The target is an ArsR family transcriptional regulator from a Candidatus Woesearchaeota archaeon.

Target sequence: MSKISEEKITKIKEEILSVLYEKSPKALFTKNIADLVIRDITFTQKLLLELEKKNLVSQVSKNSKGQDYLARKRWKLNPKVYSTYQKLV

Starting antibody Fv, numbered sequentially along each of VH and VL: VH: EVQLVESGGGLVQPGGSLRLSCAASGFILIIYSIHWVRQAPGKGLEWVASIFAANDDTYYADSVKGRFTISADTSKNTAYLQMNSLRAEDTAVYYCARIHLVPSSGGSVALAYWGQGTLVTVSS VL: DIQMTQSPSSLSASVGDRVTITCRASQSIGNYLAWYQQKPGKAPKLLIYSASTLQSGVPSRFSGSRSGTDFTLTISSLQPEDFATYYCQQAYRKPGPYTFGQGTKVEIK

Backbone model:
Amino acid sequence: MSKISEEKITKIKEEILSVLYEKSPKALFTKNIADLVIRDITFTQKLLLELEKKNLVSQVSKNSKGQDYLARKRWKLNPKVYSTYQKLV
Amino acid sequence: EVQLVESGGGLVQPGGSLRLSCAASGFILIIYSIHWVRQAPGKGLEWVASIFAANDDTYYADSVKGRFTISADTSKNTAYLQMNSLRAEDTAVYYCARIHLVPSSGGSVALAYWGQGTLVTVSS
Amino acid sequence: DIQMTQSPSSLSASVGDRVTITCRASQSIGNYLAWYQQKPGKAPKLLIYSASTLQSGVPSRFSGSRSGTDFTLTISSLQPEDFATYYCQQAYRKPGPYTFGQGTKVEIK
């Protein structure tokens, strides 16, 4: 089992952000993102949590009662990040 | 492919102002922090300021607090350093630099990408 | 503020020598330390981050280590292109300042 370099992890994070931009306004499940960037779901979720901690992405909870419950998380770009991509990409 | 280009340096009198620009290409600036580091002629490196534009988080060295303002125009992929009340000791080459990694909880704020620098000379 | 005390301030060495440069942090910074190389008229180049992780493209003769608040950059066999000034920088995850050591100039003997 090889260690993934920090440089490669940064590239994967950039891919995740690009995918979320391309599929906006649709929020994507972690599995969908993992498939699009061709990585396993657990690793993809770890990276998404790191990006959320830095205010680049947000989770979208789904519950008809508004409760913060999900067995599976959906993700989108934060609005400031989305608008930046829209102007530059 | 990652490139940073500083501009706006020049000669200015004490008490004057300058605005430096750092034009970024090959990456989206809002997802990284951008730093200004300066080097007086014949001296070492001094960290000056940083910005993480996604949060508008800004930080300054004590030597420049209240006089310098770091900012970013994310739509132009450009960071700025507004320098006011300039002093002779602010004379330096000013570099902009980008952190190595997309920020993480365990990540280093190591500066992997640097511009060429722009010279600011403060003298009468 | 976290002070970074770098030593020596300069040294002379021959090609093939083992060179060691040290930085001491005034308080614990974990592994949040970077090493840079700078040649005259050029921007600094990142060599090592997180105390011991080599930046991509940096030769394996460079290594970094930590013992408590003492950090060491080692060049196992000095090459002609390694004559430069070296800086440490604390990059502790708390907000700045992200202070540099004063530098170590490595000169040809």

Every structure and binding effect described here is a computational prediction, not a measurement.

The first candidate is VL Q55→Y, in CDR-L2, where the glutamine only grazes the target's E7. Owing to this swap, the predicted complex strengthens greatly. The tyrosine rests against E7, which also gains a hydrogen bond from VL Y49 and a contact with VH L101, while VH S104 leaves the target's E50. The broad ring probably helps enclose the glutamate. This candidate becomes the parent, the design on which further swaps are made.

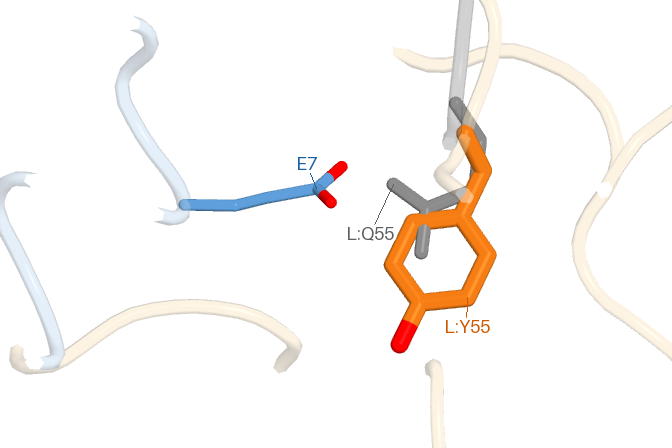
VL Q55→Y beside target E7, with the old side chain in gray, the new one in orange and the target in blue. Each close-up shows one of several predicted models, with close polar atoms joined by dashes; the text goes by what most predictions agree on, which may be fewer bonds.

VH S33→Y changes a CDR-H1 serine that has no steady contact with the target. If it is engineered into this binder, the target is predicted to find it a far looser partner. The model cannot place the complex reliably, so contacts offer no explanation, though the ring may crowd neighboring loops. The serine stays.

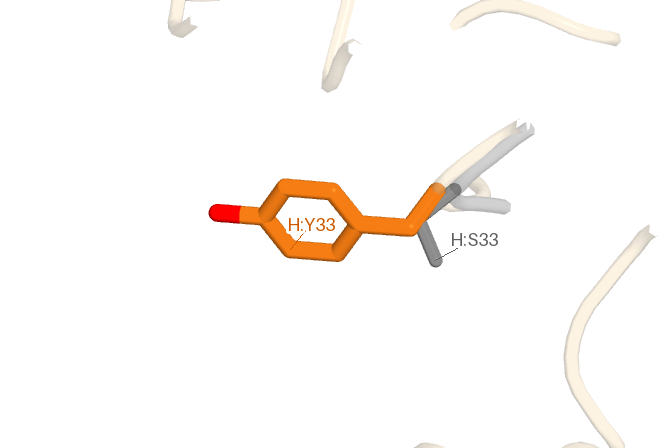
VH S33→Y laid onto the parent's pose, with no target residue near enough to be drawn.

In CDR-H2, VH N55→Y replaces an asparagine that hydrogen-bonds to the target's own N55. Swap it in and the Fv ends up a much weaker binder in the model. No dependable binding arrangement emerges. A bulky ring may not fit where the small amide does, and the swap is dropped.

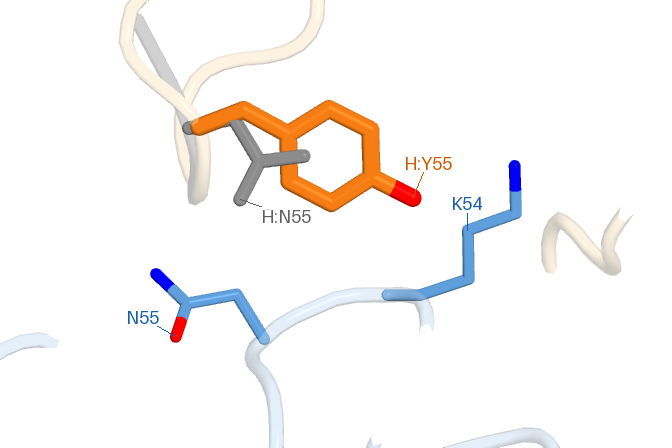
VH N55→Y with target K54 and N55.

VH V102→Y alters a CDR-H3 valine that lies against target K13 and hydrogen-bonds through its backbone to target T10. When it comes to this swap, predicted binding gets much worse. The position of the Fv becomes uncertain, plausibly because tyrosine is too large for a spot so close to the target's helix. The parent is unchanged.

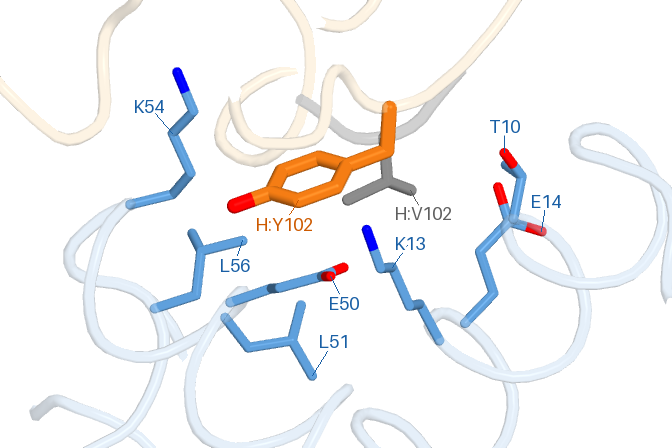
VH V102→Y among target T10, K13, E14, E50, L51, K54 and L56.

Next door, VH P103→E replaces a proline that leans on target K54. The binder with this swap is expected to bind less avidly than the parent. The glutamate still touches K54 but forms no salt bridge, and VL Y49 loses its hydrogen bond to target E7. Proline restricts the backbone, so removing it may loosen CDR-H3 with no charge pair in return. The proline is kept.

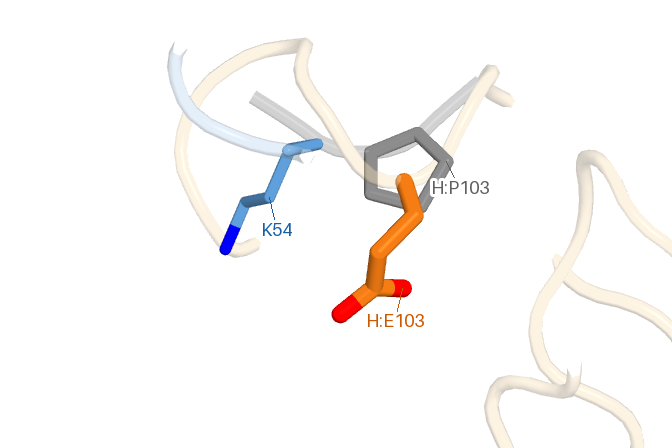
VH P103→E beside target K54.

VH V102→I returns to the valine that meets target T10 and K13. Owing to this swap, the modelled complex strengthens. Isoleucine keeps the backbone bond to T10 and lies against T10, K13 and E14, although the hydrogen bond between VH N55 and target N55 disappears. One extra carbon on the same branched shape seems to fill space that a tyrosine would overfill. This is the new parent.

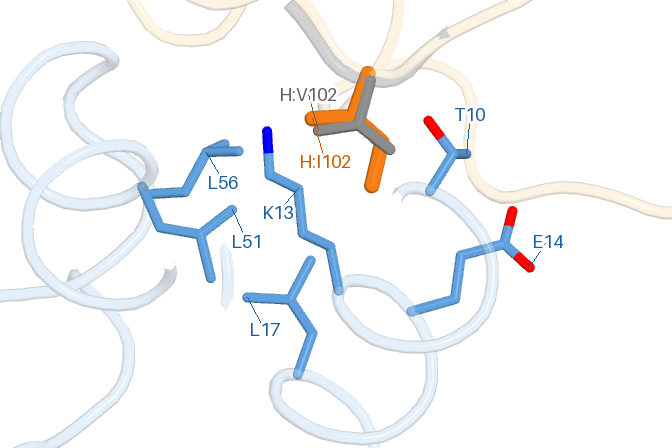
VH V102→I among target T10, K13, E14, L17, L51 and L56.

VH L101→A shortens a CDR-H3 leucine that touches target E6 and E7. With this swap built in, the target is predicted to find the binder a tighter partner. Alanine touches only E6, but that glutamate now takes hydrogen bonds from VH H100 and from both the backbone and side chain of VH S108. Removing hydrophobic bulk probably lets these polar groups reach the carboxylate. The swap is carried forward.

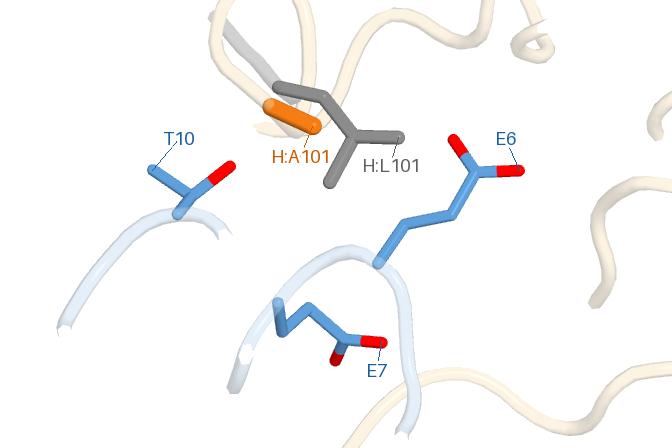
VH L101→A with target E6, E7 and T10.

In CDR-H1, VH I31→L changes an isoleucine that sits against target L17 and L56. Swap in the leucine and the Fv ends up a stronger binder by prediction. It meets the same residues, so the contacts do not explain the gain. Moving the branch point away from the backbone may simply suit this hydrophobic patch better. The leucine joins the parent.

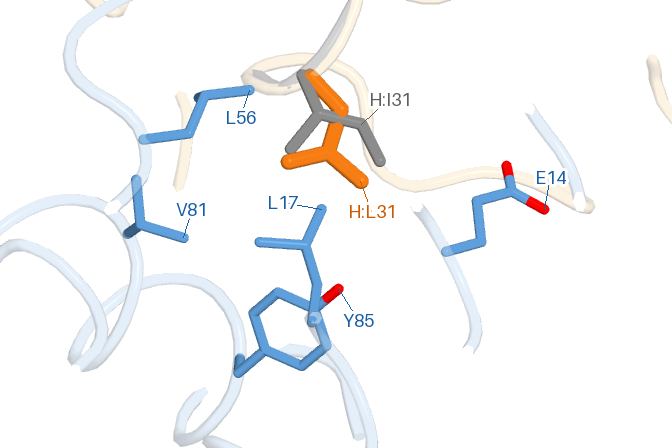
VH I31→L among target E14, L17, L56, V81 and Y85.

Its neighbor is the site of VH Y32→V, where the tyrosine covers target T10 and hydrogen-bonds to target E14. Here computed binding gets worse. Valine makes no lasting contact with the target, most likely because it has neither the reach of the ring nor a hydroxyl to offer the glutamate. The tyrosine stays.

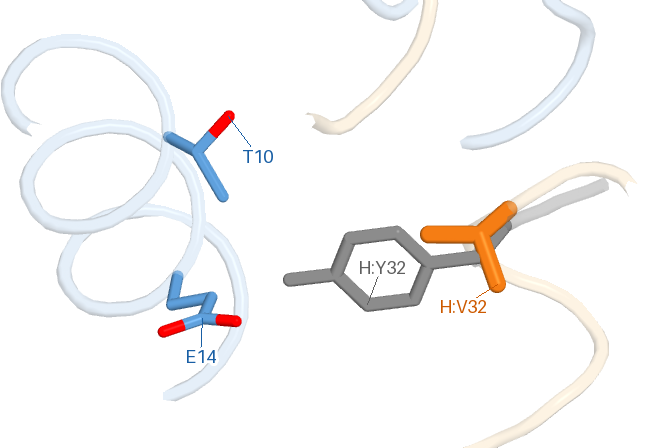
VH Y32→V with target T10 and E14.

VH F52→Y adds a hydroxyl to a CDR-H2 ring that rests on target K54 and L56. This binder is expected to bind about as avidly as the parent. Tyrosine stays against K54 and hydrogen-bonds to its backbone, but no longer touches L56. The polar gain and the hydrophobic loss may cancel, and the parent keeps phenylalanine.

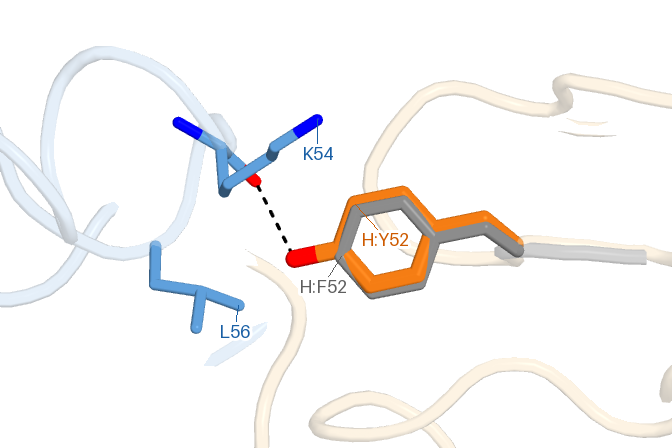
VH F52→Y with target K54 and L56.

VH F52→L exchanges that same ring, with its contacts to target K54 and L56, for an aliphatic side chain. Owing to this swap, the predicted complex weakens sharply, and the model finds no trustworthy placement. Since tyrosine is tolerated and leucine is not, the position appears to need a flat aromatic surface and not just hydrophobicity. The swap is discarded.

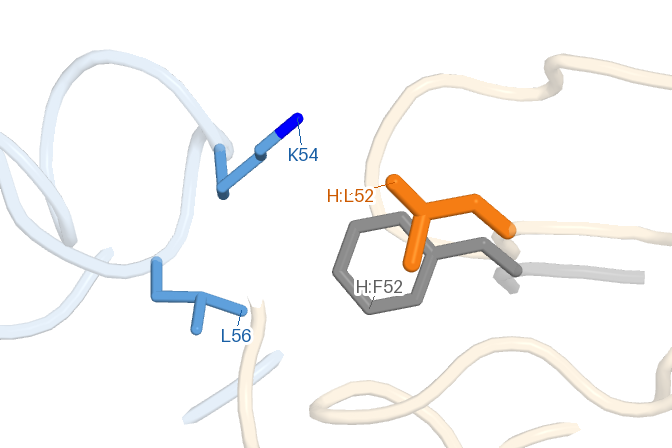
VH F52→L with target K54 and L56.

VH P103→W puts a large aromatic in place of the proline beside target K54. If it is engineered in, the target is predicted to find the binder a far looser partner. Tryptophan spreads over target E50, K53 and K54, and its backbone bonds to target K13, but VH S108 loses its side-chain bond to target E6. The added surface apparently cannot make up for a disturbed loop, and the parent stands.

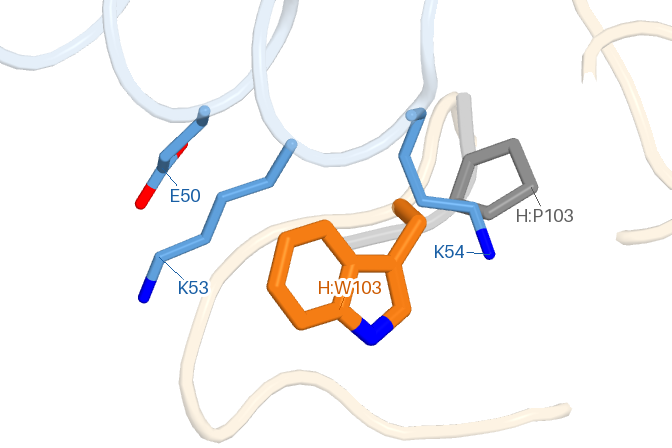
VH P103→W with target E50, K53 and K54.

VH P103→F tries a smaller ring at the same contact with target K54. Swap it in and the modelled Fv ends up a weaker binder. Phenylalanine keeps that contact, it and VH I102 form backbone bonds to target K13, and VH N55 touches target N55. However, VH S108 lets go of target E6, and VH A54 loses its backbone bond to target N55. Glutamate, tryptophan and phenylalanine each cost hydrogen bonds at E6 or E7, suggesting that proline shapes the wider interface. It is retained.

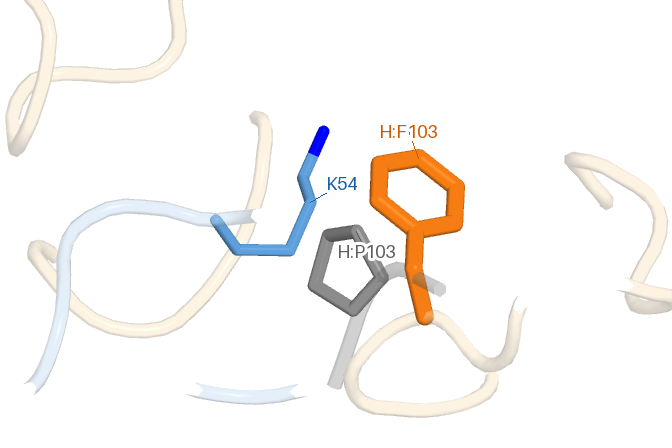
VH P103→F beside target K54.

VH A101→P replaces the alanine that touches target E6. With this swap, predicted binding gets much worse, and no reliable complex is modelled. Proline is compact, but it lacks a backbone NH and may force a bend that this part of CDR-H3 cannot accept. Alanine stays.

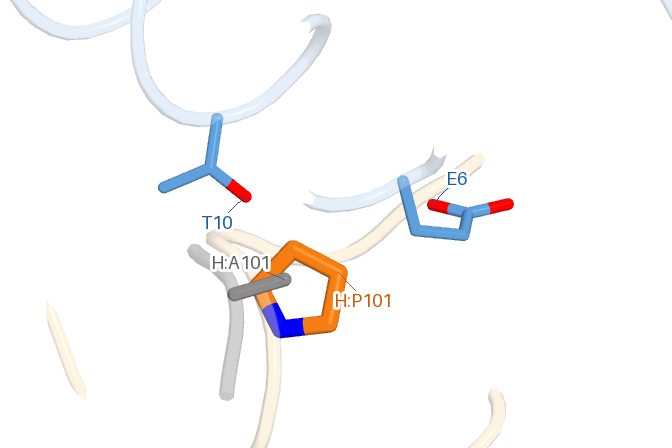
VH A101→P with target E6 and T10.

VH A54→Q lengthens a CDR-H2 alanine whose backbone hydrogen-bonds to target N55. The resulting binder is expected to bind far less avidly than the parent. Glutamine only brushes target K54 and L56, and the backbone bond is gone. VH F52 also leaves K54, while VH A53 and VH T74 lose their hydrogen bonds to target K80 and T84. The longer side chain probably pushes this region out of register, and it is not adopted.

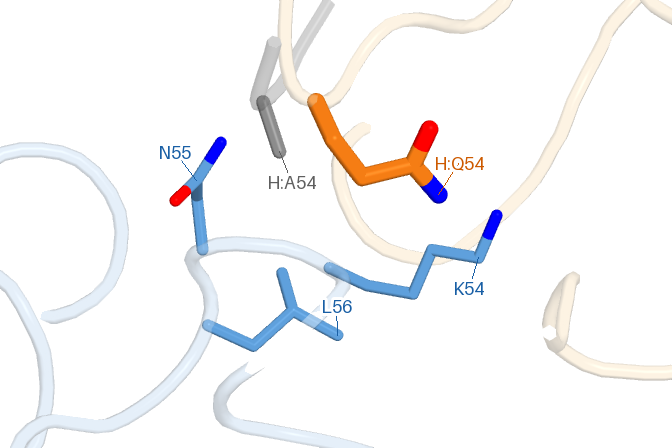
VH A54→Q with target K54, N55 and L56.

VH S104→D adds a negative charge to CDR-H3, where the serine makes only glancing contact with target K13, E50 and K54. With this swap, the predicted complex holds about as before. Aspartate settles against the like-charged E50 without pairing with either lysine, and VH A54 loses its bond to target N55. The position may be exposed enough for water to soften the repulsion. The serine stays.

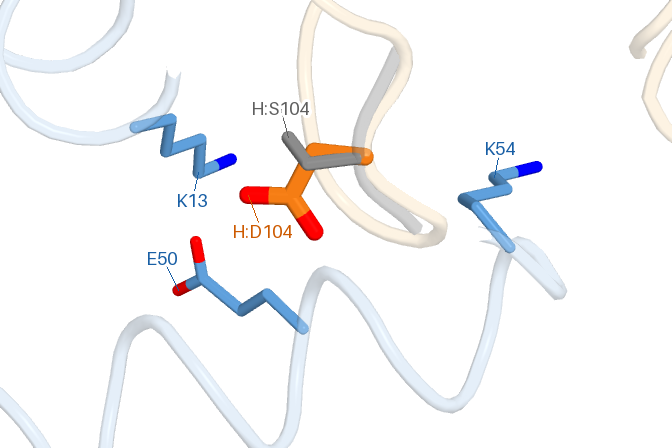
VH S104→D with target K13, E50 and K54.

VH S105→N changes the adjacent serine, which just skims target K53 and K54. If it is engineered in, the target is predicted to find the binder an essentially unchanged partner. Asparagine rests against K53 and VL S56 gains a hydrogen bond to target E7, while VH T74 loses its bond to target T84. These shifts appear to balance, so the parent is kept.

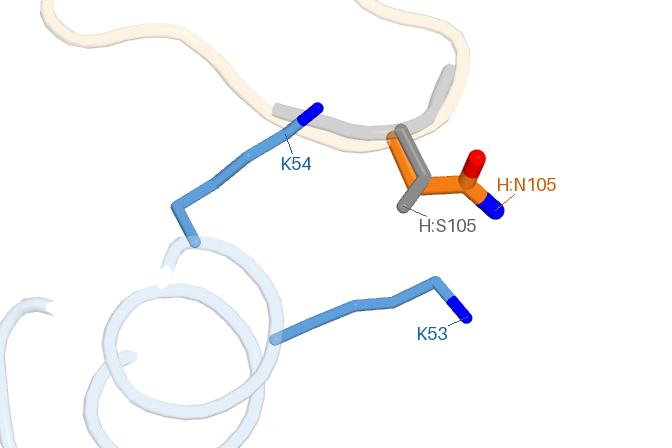
VH S105→N with target K53 and K54.

VH G107→R places a long, positive side chain on a CDR-H3 glycine that hardly reaches target E6. Swap it in and the Fv ends up a weaker binder in the model. Arginine forms a salt bridge with target E50 but comes near the like-charged target K46, and VH S108 loses its hydrogen bonds to E6. Glycine's flexibility may be what lets that serine face the glutamate. The swap is left out.

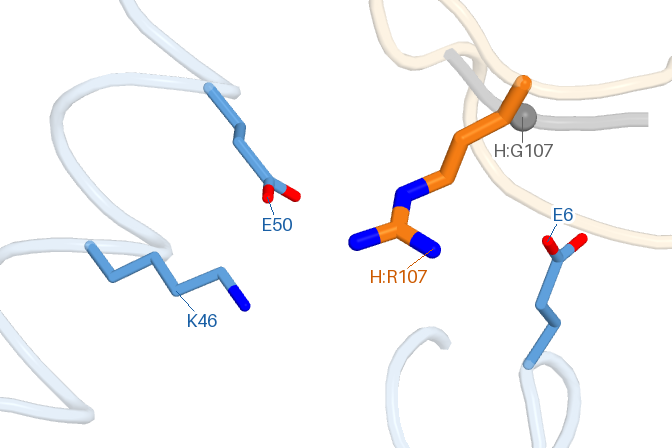
VH G107→R with target E6, K46 and E50.

The best design overall carries VH I31→L/L101→A/V102→I and VL Q55→Y. It is predicted to bind far better than the starting Fv, with a confidently modelled interface.

Final sequence: VH: EVQLVESGGGLVQPGGSLRLSCAASGFILILYSIHWVRQAPGKGLEWVASIFAANDDTYYADSVKGRFTISADTSKNTAYLQMNSLRAEDTAVYYCARIHAIPSSGGSVALAYWGQGTLVTVSS VL: DIQMTQSPSSLSASVGDRVTITCRASQSIGNYLAWYQQKPGKAPKLLIYSASTLYSGVPSRFSGSRSGTDFTLTISSLQPEDFATYYCQQAYRKPGPYTFGQGTKVEIK

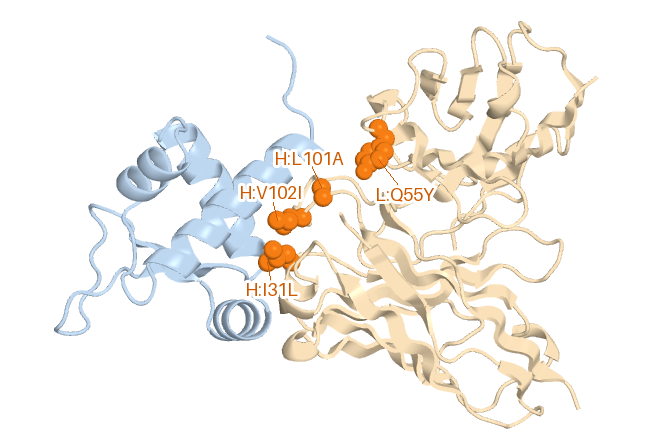
The whole final complex, with the target in pale blue, the binder in pale orange and side chains that differ from the start as orange spheres.

The predictions favor a binder that surrounds the target's E6 and E7 with hydrogen-bond donors and aromatic rings. Tyrosines at VL 49 and 55 and the backbone of VL S56 serve E7, while VH H100 and VH S108 serve E6, with alanine at VH 101 apparently leaving them room. Further along that helix, target T10, K13 and E14 suit isoleucine at VH 102 and tyrosine at VH 32. Target L17 and L56 favor leucine at VH 31, and target K54 favors an aromatic at VH 52 and proline at VH 103.

In the model, VH I28 and I30 give hydrophobic cover to target K80, V81, T84 and Y85. VH D56 pairs with K80, the backbones of VH A53 and A54 bond to K80 and target N55, and framework residues VH T74, S75 and N77 meet target T84, K87 and L88. Of these, only A54 is tested, and it appears to need to stay small.

The predictions argue against tyrosine at VH 33, 55 or 102, proline at VH 101, losing the rings at VH 32 or 52, and replacing VH P103 or G107. The polar swaps tried at VH 104 and 105 are tolerated but bring no benefit. New contacts toward target E50, K53 and K54 do not improve predicted binding in these candidates, and are best avoided when they cost the hydrogen bonds at E6 and E7.